# Substitutions in a minibinder against a DUF4440 domain-containing protein

The target is a DUF4440 domain-containing protein from Bacillales.

Target sequence: MNFERTHDAFIKDWQEAMHSGDTTKLENMTDDYTVVFYDENVLEPATFTKAEAIAGMRSSAADLKGMKKRFDDRVISMKTETRAVVFYRMHIIHEGRSLAELFTIEHWTEEEGQWLLAAEIQQRVR

Starting minibinder: MKLTKKEVYKKVAEIMANVSLEDFPNDFSIPRAILSYSGLFLLKGSDEEFELPSKEEFMERFKGYKEIFSEEDLEEAYDILKK

A model of the two together, with the target as the first chain:
């Protein structure tokens, strides 16, 4: 399966997690996975380890259960056959309204035939 | 010079594809400046193409964000957008 189809499945798995509150299918990450979050107008980012990022992901799916994520303007850049970078604009949608917008950059790597998230950077726009 | 939304996002993705994971997140400031400029000033609304201003005008747009972005990083972000 090419990477674009893998990432399509990741987006679909996010929507399922937002409905169910269960993020297990999304938790395919490298051992040193890191998230960097730049909040609006904050000089220094918050940095999260893999364990912290998974806990945050689980809390987000639970707290936002029934809302939707919309992934706009996705760009996939294949660095090598086993490394990809993805950009998109992510909206949190509730009752047809965008409550938040974040620019997201993901680093992906393929290990032993499986694509894993290696890093994620988010910039809150509003 | 005119840019599209996709060209901006592609430039950011290409920069980030070349960042070493060992240096992450320390090398993010320039992509973040590009993302912030895009989100705050270029990509609002439905317009698909945008006119890149002069470097001086670009820097002026960031005067309220100097505590977030250094002048050096903003100048490099502009140079990347212009290429």
């Amino acid at each position: 399966m090419n990477f674009e189809r893998t990432h399509d499945a990741f987006i679909k798995d996010w929507q399922e997690a937002m409905h169910s509150g269960d993020t297990t299918k999304l938790e395919n990450m490298t051992d040193d996975y890191t998230v960097v979050f730049y909040d609006e107008n904050v000089l220094e980012p918050a940095t999260f380890t893999k364990a912290e990022a998974i806990a945050g992901m689980r809390s987000s799916a639970a707290d936002l259960k029934g809302m939707k994520k919309r992934f706009d303007d996705r760009v996939i850049s294949m660095k090598t056959e086993t490394r990809a970078v993805v950009f998109y604009r992510m909206h949190i949608i509730h009752e047809g309204r965008s409550l938040a917008e974040l620019f997201t950059i993901e680093h992906w790597t393929e290990e032993e035939g499986q694509w894993l998230l290696a890093a994620e950077i988010q910039q809150r726009v509003r | 010079m005119k840019l599209t939304k996709k060209e901006v996002y592609k430039k950011v993705a290409e920069i980030m594809a070349n960042v070493s994971l060992e240096d992450f997140p320390n090398d993010f400031s320039i992509p973040r400046a590009i993302l912030s400029y895009s989100g705050l000033f270029l990509l609002k609304g439905s317009d698909e193409e945008f006119e890149l201003p002069s470097k001086e005008e670009f820097m002026e747009r960031f005067k309220g964000y100097k505590e977030i972005f250094s002048e050096e990083d903003l100048e490099e972000a502009y140079d990347i957008l212009k290429k």

All structures and changes in binding described here were computed, and none was measured.

## 1. Arg32Ala/Ser36Glu

Arg32Ala/Ser36Glu, both in the binder's third helix, was computed to be unfavorable. Arg32 had packed against target Tyr38 and hydrogen-bonded to the backbone of target Val42, while Ser36 only grazed target Gln123. The variant could not be placed reliably on the target. Alanine has neither arginine's reach nor its donor groups, a plausible cause, although the added glutamate may have contributed.

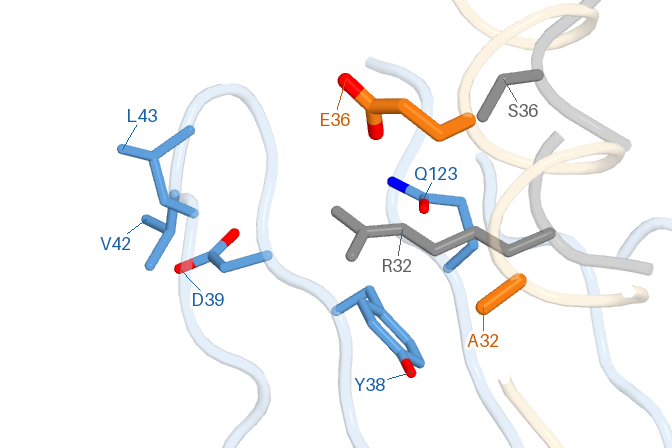
Arg32Ala/Ser36Glu near target Tyr38, Val42 and Gln123, with old side chains in gray, new ones in orange and target residues in blue. In every panel, a dashed line is a polar contact in that particular model; the discussion ignores those that don't recur across predictions.

## 2. Tyr9Arg/Ala13Arg/Ser36Glu

This variant scored below the starting design. In the binder's first helix, Tyr9 had rested on target Asp73, Phe87 and Arg89, and Ala13 lay at the edge of target Val75, Ser77 and Val85. No dependable binding mode emerged. Replacing the ring with a positive charge near Arg89 could be costly, but Arg13 and Glu36 were not ruled out.

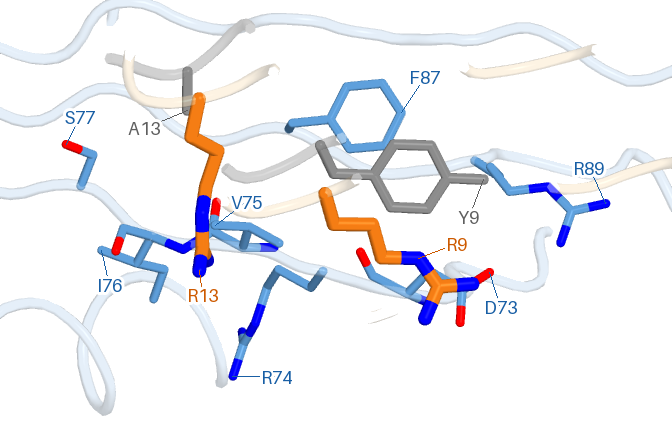
Tyr9Arg and Ala13Arg, laid onto the earlier pose, near target Asp73, Val75, Phe87 and Arg89.

## 3. Ala13Ser/Arg32Ser/Glu67Trp

Together these substitutions were predicted to be damaging. The binder's Ala13 and loop residue Glu67 had made only marginal contact, the latter with target Leu43. Serine at 32 is probably too short to reproduce arginine's bond to the target's Val42 backbone, but the variant's placement was too uncertain to confirm this.

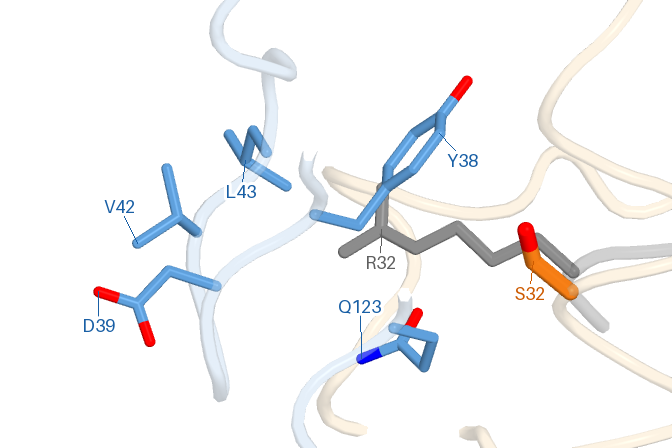
Arg32Ser, laid onto the earlier pose, near target Tyr38, Val42 and Leu43.

## 4. Asn18Ser/Leu21Phe

Asn18Ser/Leu21Phe was predicted to be tolerated, scoring about level with the running best, and was not kept. At the end of the binder's first helix, serine brushed target Lys79 just as asparagine had. In the second helix, Phe21 retained leucine's packing on target His107 and also reached target Arg83. The site appeared to have room for a ring without rewarding it.

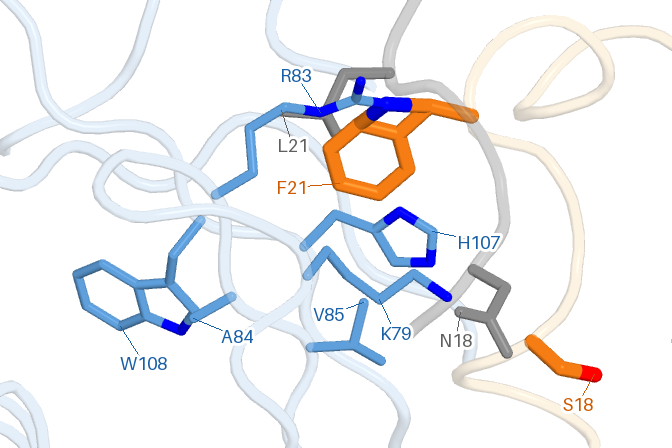
Leu21Phe and Asn18Ser near target Lys79, Arg83 and His107, with the old binder laid onto the new pose.

## 5. Phe28Trp/Leu35Glu

This pair in the third helix was predicted to impair binding. The binder's Phe28 had sat against target Tyr38, Ile105 and Ile121, and its Leu35 against target Phe87 and Phe103. The model found no convincing arrangement for the variant. Tryptophan may have been too large, or a carboxylate ill suited to the aromatic surface, or both.

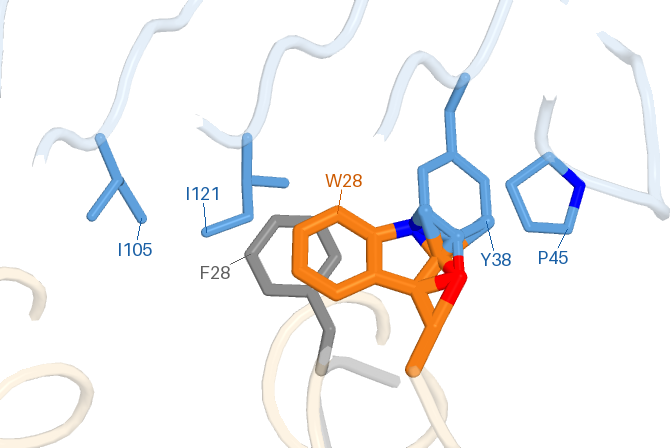
Phe28Trp near target Tyr38, Ile105 and Ile121.

## 6. Glu67Gly

Glu67Gly alone scored below the running best. The binder's glutamate had only skimmed target Leu43, yet without it the complex became uncertain. So slight a contact does not explain the result; glycine may have loosened the loop, where neighboring Ile68 packed on that same leucine.

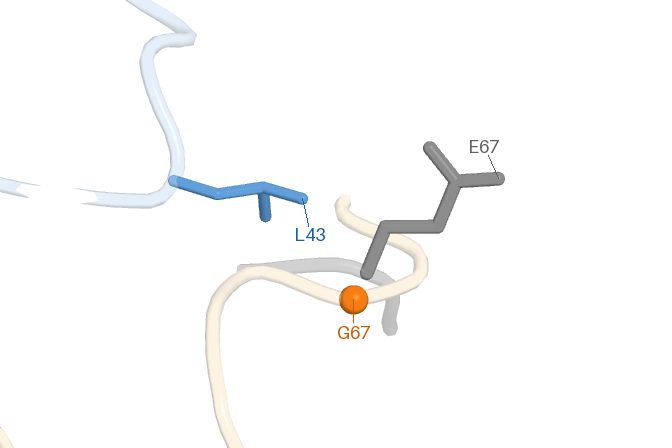
Glu67Gly, laid onto the earlier pose, beside target Leu43.

## 7. Gly39Trp

Gly39Trp was computed to be unfavorable. This glycine in the binder's third helix had been just within reach of target Phe103 and Val125. With tryptophan there, no trustworthy pose was obtained, perhaps because a broad, rigid ring could not fit the available space.

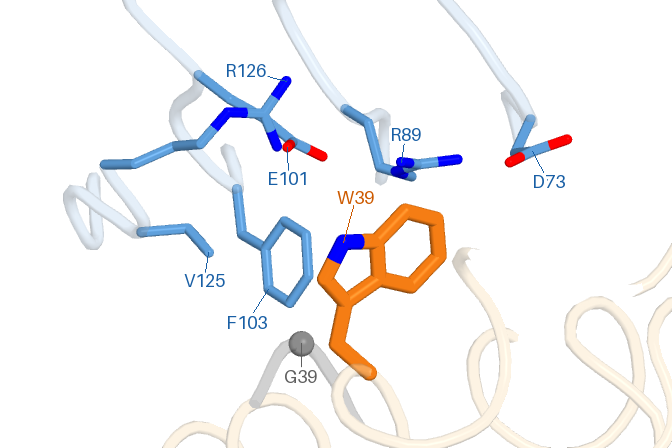
Gly39Trp, laid onto the earlier pose, near target Phe103 and Val125.

## 8. Val12Ile/Ala17Tyr

Binding was predicted to suffer with Val12Ile/Ala17Tyr, both in the first helix. The binder's Val12 had packed on target Ile105. Its Ala17 had fitted against target Lys79 and Val85, with a backbone hydrogen bond to Lys79. The variant's position was unresolved. Tyrosine could have crowded that close approach, though its effect was not separated from the isoleucine's.

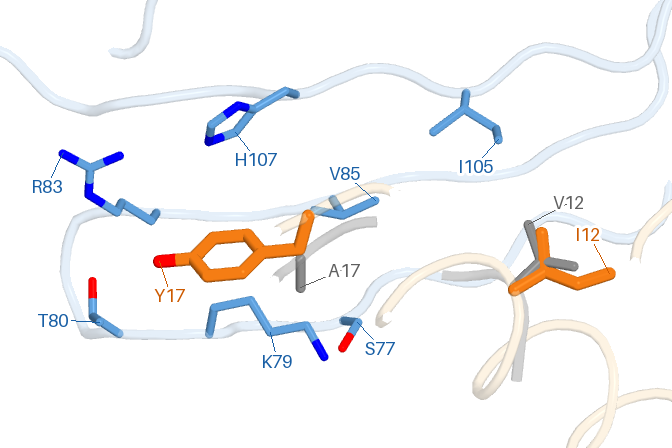
Ala17Tyr and Val12Ile near target Lys79, Val85 and Ile105.

## 9. Leu35Tyr

Leu35Tyr was predicted to be tolerated but brought no clear gain, so the starting design remained the running best. The binder's new ring kept contact with target Phe103 and exchanged target Phe87 for Ile105. Meanwhile, binder Arg32 lost its hydrogen bond to target Val42. The patch evidently could accept an aromatic residue, and that particular bond seemed dispensable here.

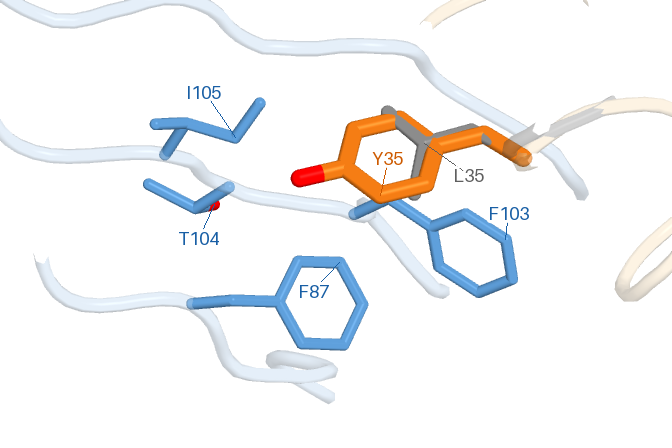
Leu35Tyr near target Phe87, Phe103 and Ile105.

## 10. Phe28Tyr/Arg32Ile

The Phe28Tyr/Arg32Ile variant was predicted to be damaging. Both original binder residues had leaned on target Tyr38, and their replacements yielded no reliable complex. Tyrosine would bring a hydroxyl toward target Ile105 and Ile121, while an isoleucine side chain cannot hydrogen-bond to the target's backbone. Either could account for the decline.

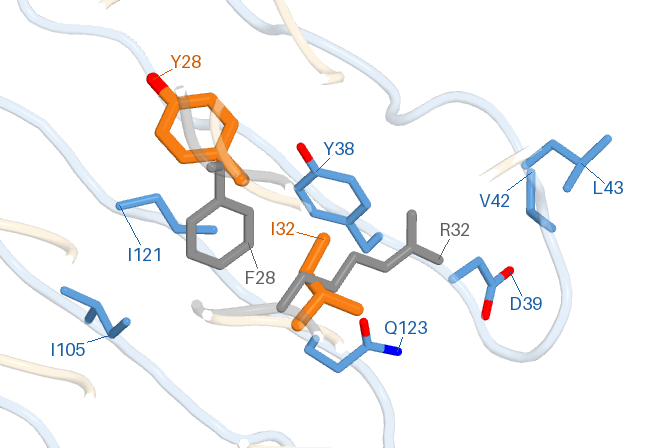
Phe28Tyr/Arg32Ile, laid onto the earlier pose, near target Tyr38, Val42, Ile105 and Ile121.

## 11. Arg32Gln/Tyr65Trp/Glu67Tyr

These substitutions scored below the running best. The binder's loop residues Tyr65 and Glu67 had lightly touched target Asn41 and Leu43, respectively, and the new contacts could not be established. Glutamine can donate hydrogen bonds but is shorter than arginine and uncharged. Every variant lacking Arg32 had fared worse, although each also carried other changes.

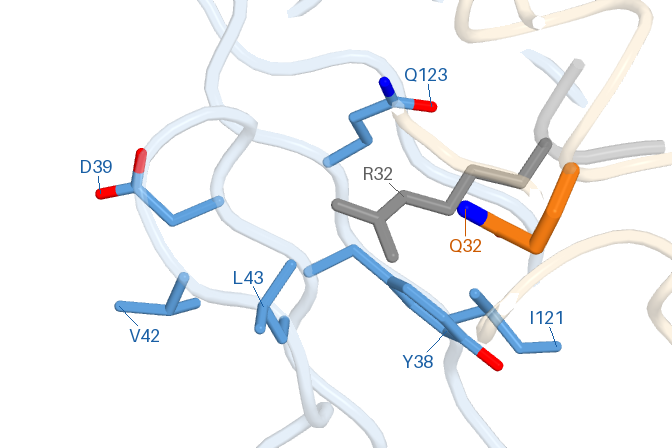
Arg32Gln near target Tyr38, Val42 and Gln123.

## 12. Phe24Ile

Phe24Ile was predicted to be strongly advantageous and became the running best. In the binder's second helix, phenylalanine had packed on target Val36, Ala119 and Ile121; isoleucine kept Ile121 and otherwise turned to target His107. Binder Ala13 gained packing on target Val75, and binder Leu21 on target Ala118. Packing was lost between binder Ala17 and target Lys79, and between binder Ile68 and target Leu43. These scattered changes suggested that the smaller, branched side chain let the binder settle better against the target's strands.

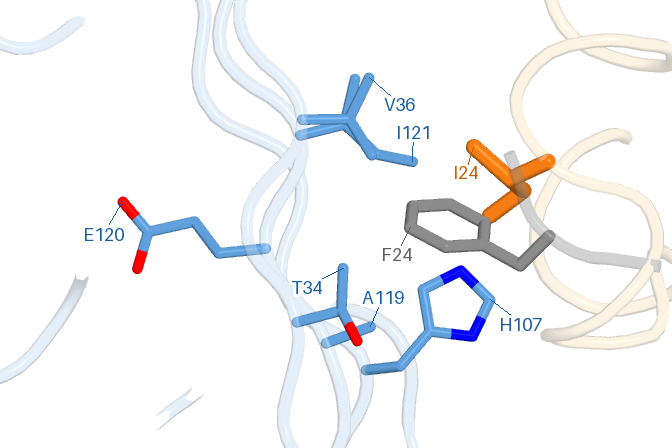
Phe24Ile near target Val36, His107, Ala119 and Ile121.

## 13. Val19Met/Gly39Lys

Added to the Ile24 design, Val19Met/Gly39Lys was computed to be favorable and was carried forward. The binder's Lys39 formed a salt bridge with target Glu40, packed on target Phe103 and Val125, and hydrogen-bonded to the Val125 backbone. Unlike the tryptophan tried earlier, lysine offers a slim, flexible stem with a charged tip, which seemed to suit this site. Binder Met19, in a loop, only grazed target His107, where valine had grazed both His107 and Lys79. The contacts pointed to lysine, but it was not tested alone.

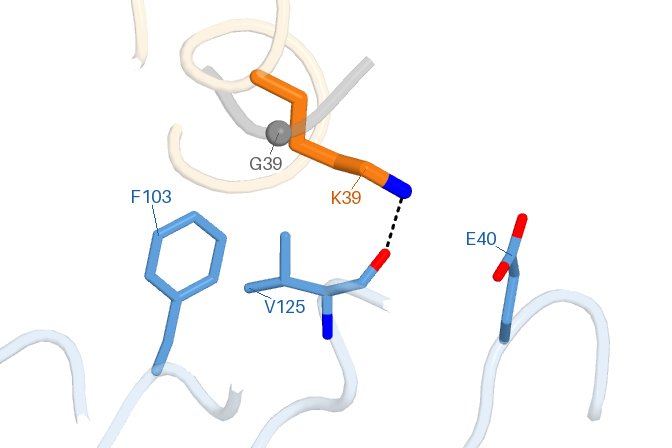
Gly39Lys near target Glu40, Phe103 and Val125.

## 14. Val12Leu/Leu35Phe

Val12Leu/Leu35Phe scored far below the running best and was discarded. Binder residue 12 went from light contact with target Ile105 to packing on target Phe87. Binder Phe35 kept target Phe87 and Phe103 and added Ile105 and Gln123, while binder Phe28 lost its hold on Ile105. Enlarging both residues may have overfilled their shared patch. Since tyrosine at 35 had been tolerated in the starting design, a ring there was not necessarily the problem.

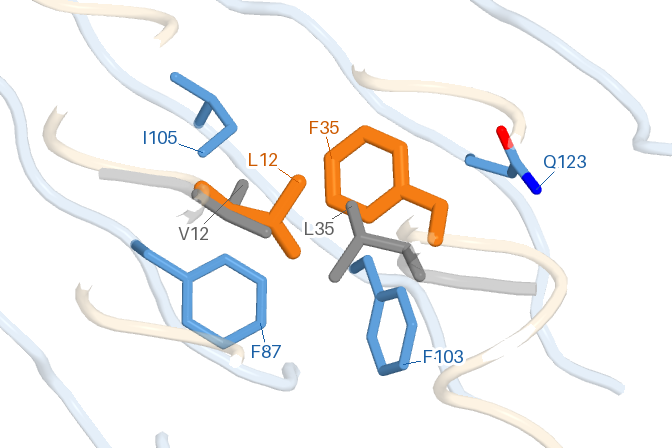
Leu35Phe and Val12Leu near target Phe87, Phe103, Ile105 and Gln123.

## 15. Met16Gln/Pro25Leu/Ser38Ala

This combination was predicted to improve binding and became the running best. In the binder's first helix, Gln16 preserved methionine's packing on target Val85 and Ile105, and its amide offered a polar partner to target His107, which it both packed against and hydrogen-bonded to. In the second helix, Leu25 packed on target Thr34, whereas proline had merely skirted target Tyr38. Binder Ala38, like serine, scarcely met target Phe103.

Elsewhere, binder Lys6 gained packing on target Val75 and binder Leu43 on target Arg89 and Phe103, while binder Lys39 lost its bond to the Val125 backbone. Gln16 and Leu25 were both plausible contributors, but neither was isolated.

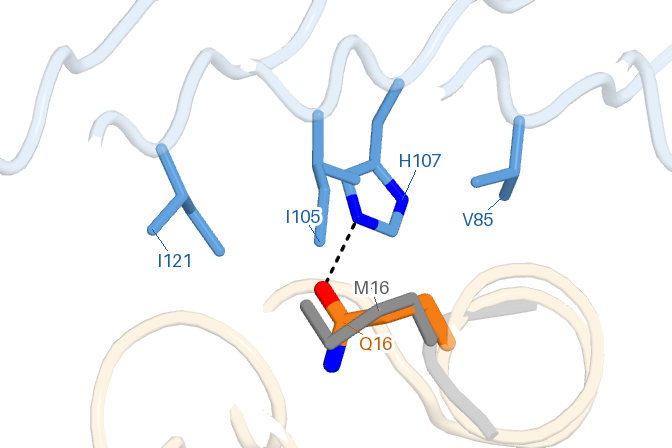
Met16Gln near target Val85, Ile105 and His107.

## 16. Tyr9Ala/Ala38Asn

Tyr9Ala/Ala38Asn was predicted to be severely damaging and was not kept. The binder's Tyr9 had covered target Asp73, Phe87, Arg89 and Phe103; alanine reached only Phe87. Binder Asn38 found no stable partner. The pose shifted, taking binder Lys6 off target Val75 and costing binder Gln16 its packing on target Val85 and its bond to His107. Binder Lys39 gained a hydrogen bond to the target's Asp39 backbone. Losing the ring probably removed an anchor, though asparagine may have shared the blame.

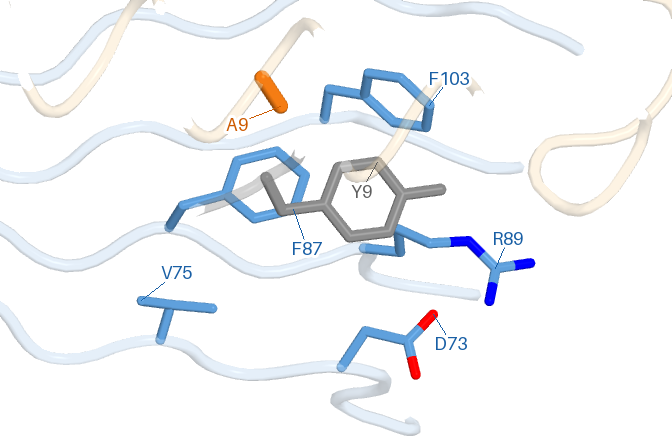
Tyr9Ala near target Asp73, Phe87, Arg89 and Phe103.

## The final design and what the predictions favor

Variant 15 was the best overall, carrying Met16Gln/Val19Met/Phe24Ile/Pro25Leu/Ser38Ala/Gly39Lys. It scored far above the start, with a confidently modelled interface.

Final minibinder: MKLTKKEVYKKVAEIQANMSLEDILNDFSIPRAILSYAKLFLLKGSDEEFELPSKEEFMERFKGYKEIFSEEDLEEAYDILKK

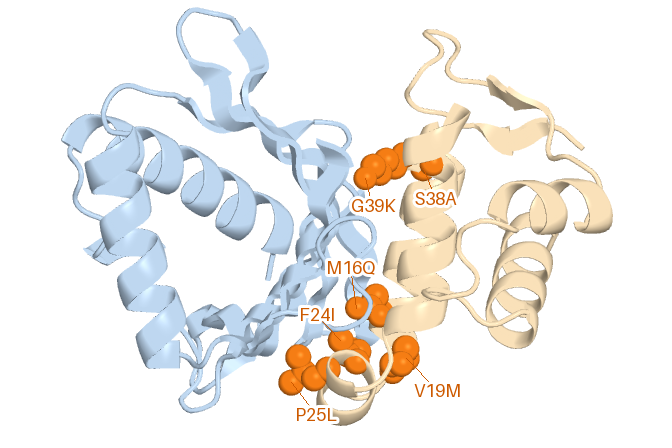
The final complex, with the target in pale blue, the binder in pale orange and side chains that differ from the start as orange spheres.

The predictions favored well-fitted nonpolar packing on the target's strands. The clearest evidence was at binder position 24, where isoleucine, against target His107 and Ile121, far outperformed phenylalanine. The best design also retained binder Tyr9 over target Phe87 and Arg89, Phe28 against target Tyr38, Ile105 and Ile121, and Leu35 on target Phe87 and Phe103. Leucines at binder positions 21 and 25 extended this packing to target Ala118 and Thr34.

Around that surface, the predictions favored long polar side chains that both packed and bonded: binder Gln16 at target His107, Lys39 at target Glu40, and Arg32, which lay on target Tyr38 and bonded to the backbone of target Asp39, Val42 and Leu43. Support for these came from combined substitutions.

The predictions argued against tryptophan at binder position 39, glycine at 67, and enlarging 12 and 35 together. Less directly, they disfavored replacing Tyr9, Phe28 or Arg32, putting a bulky ring at 17, or placing glutamate at 35 or 36. Extra contacts from larger side chains did not by themselves improve predicted binding.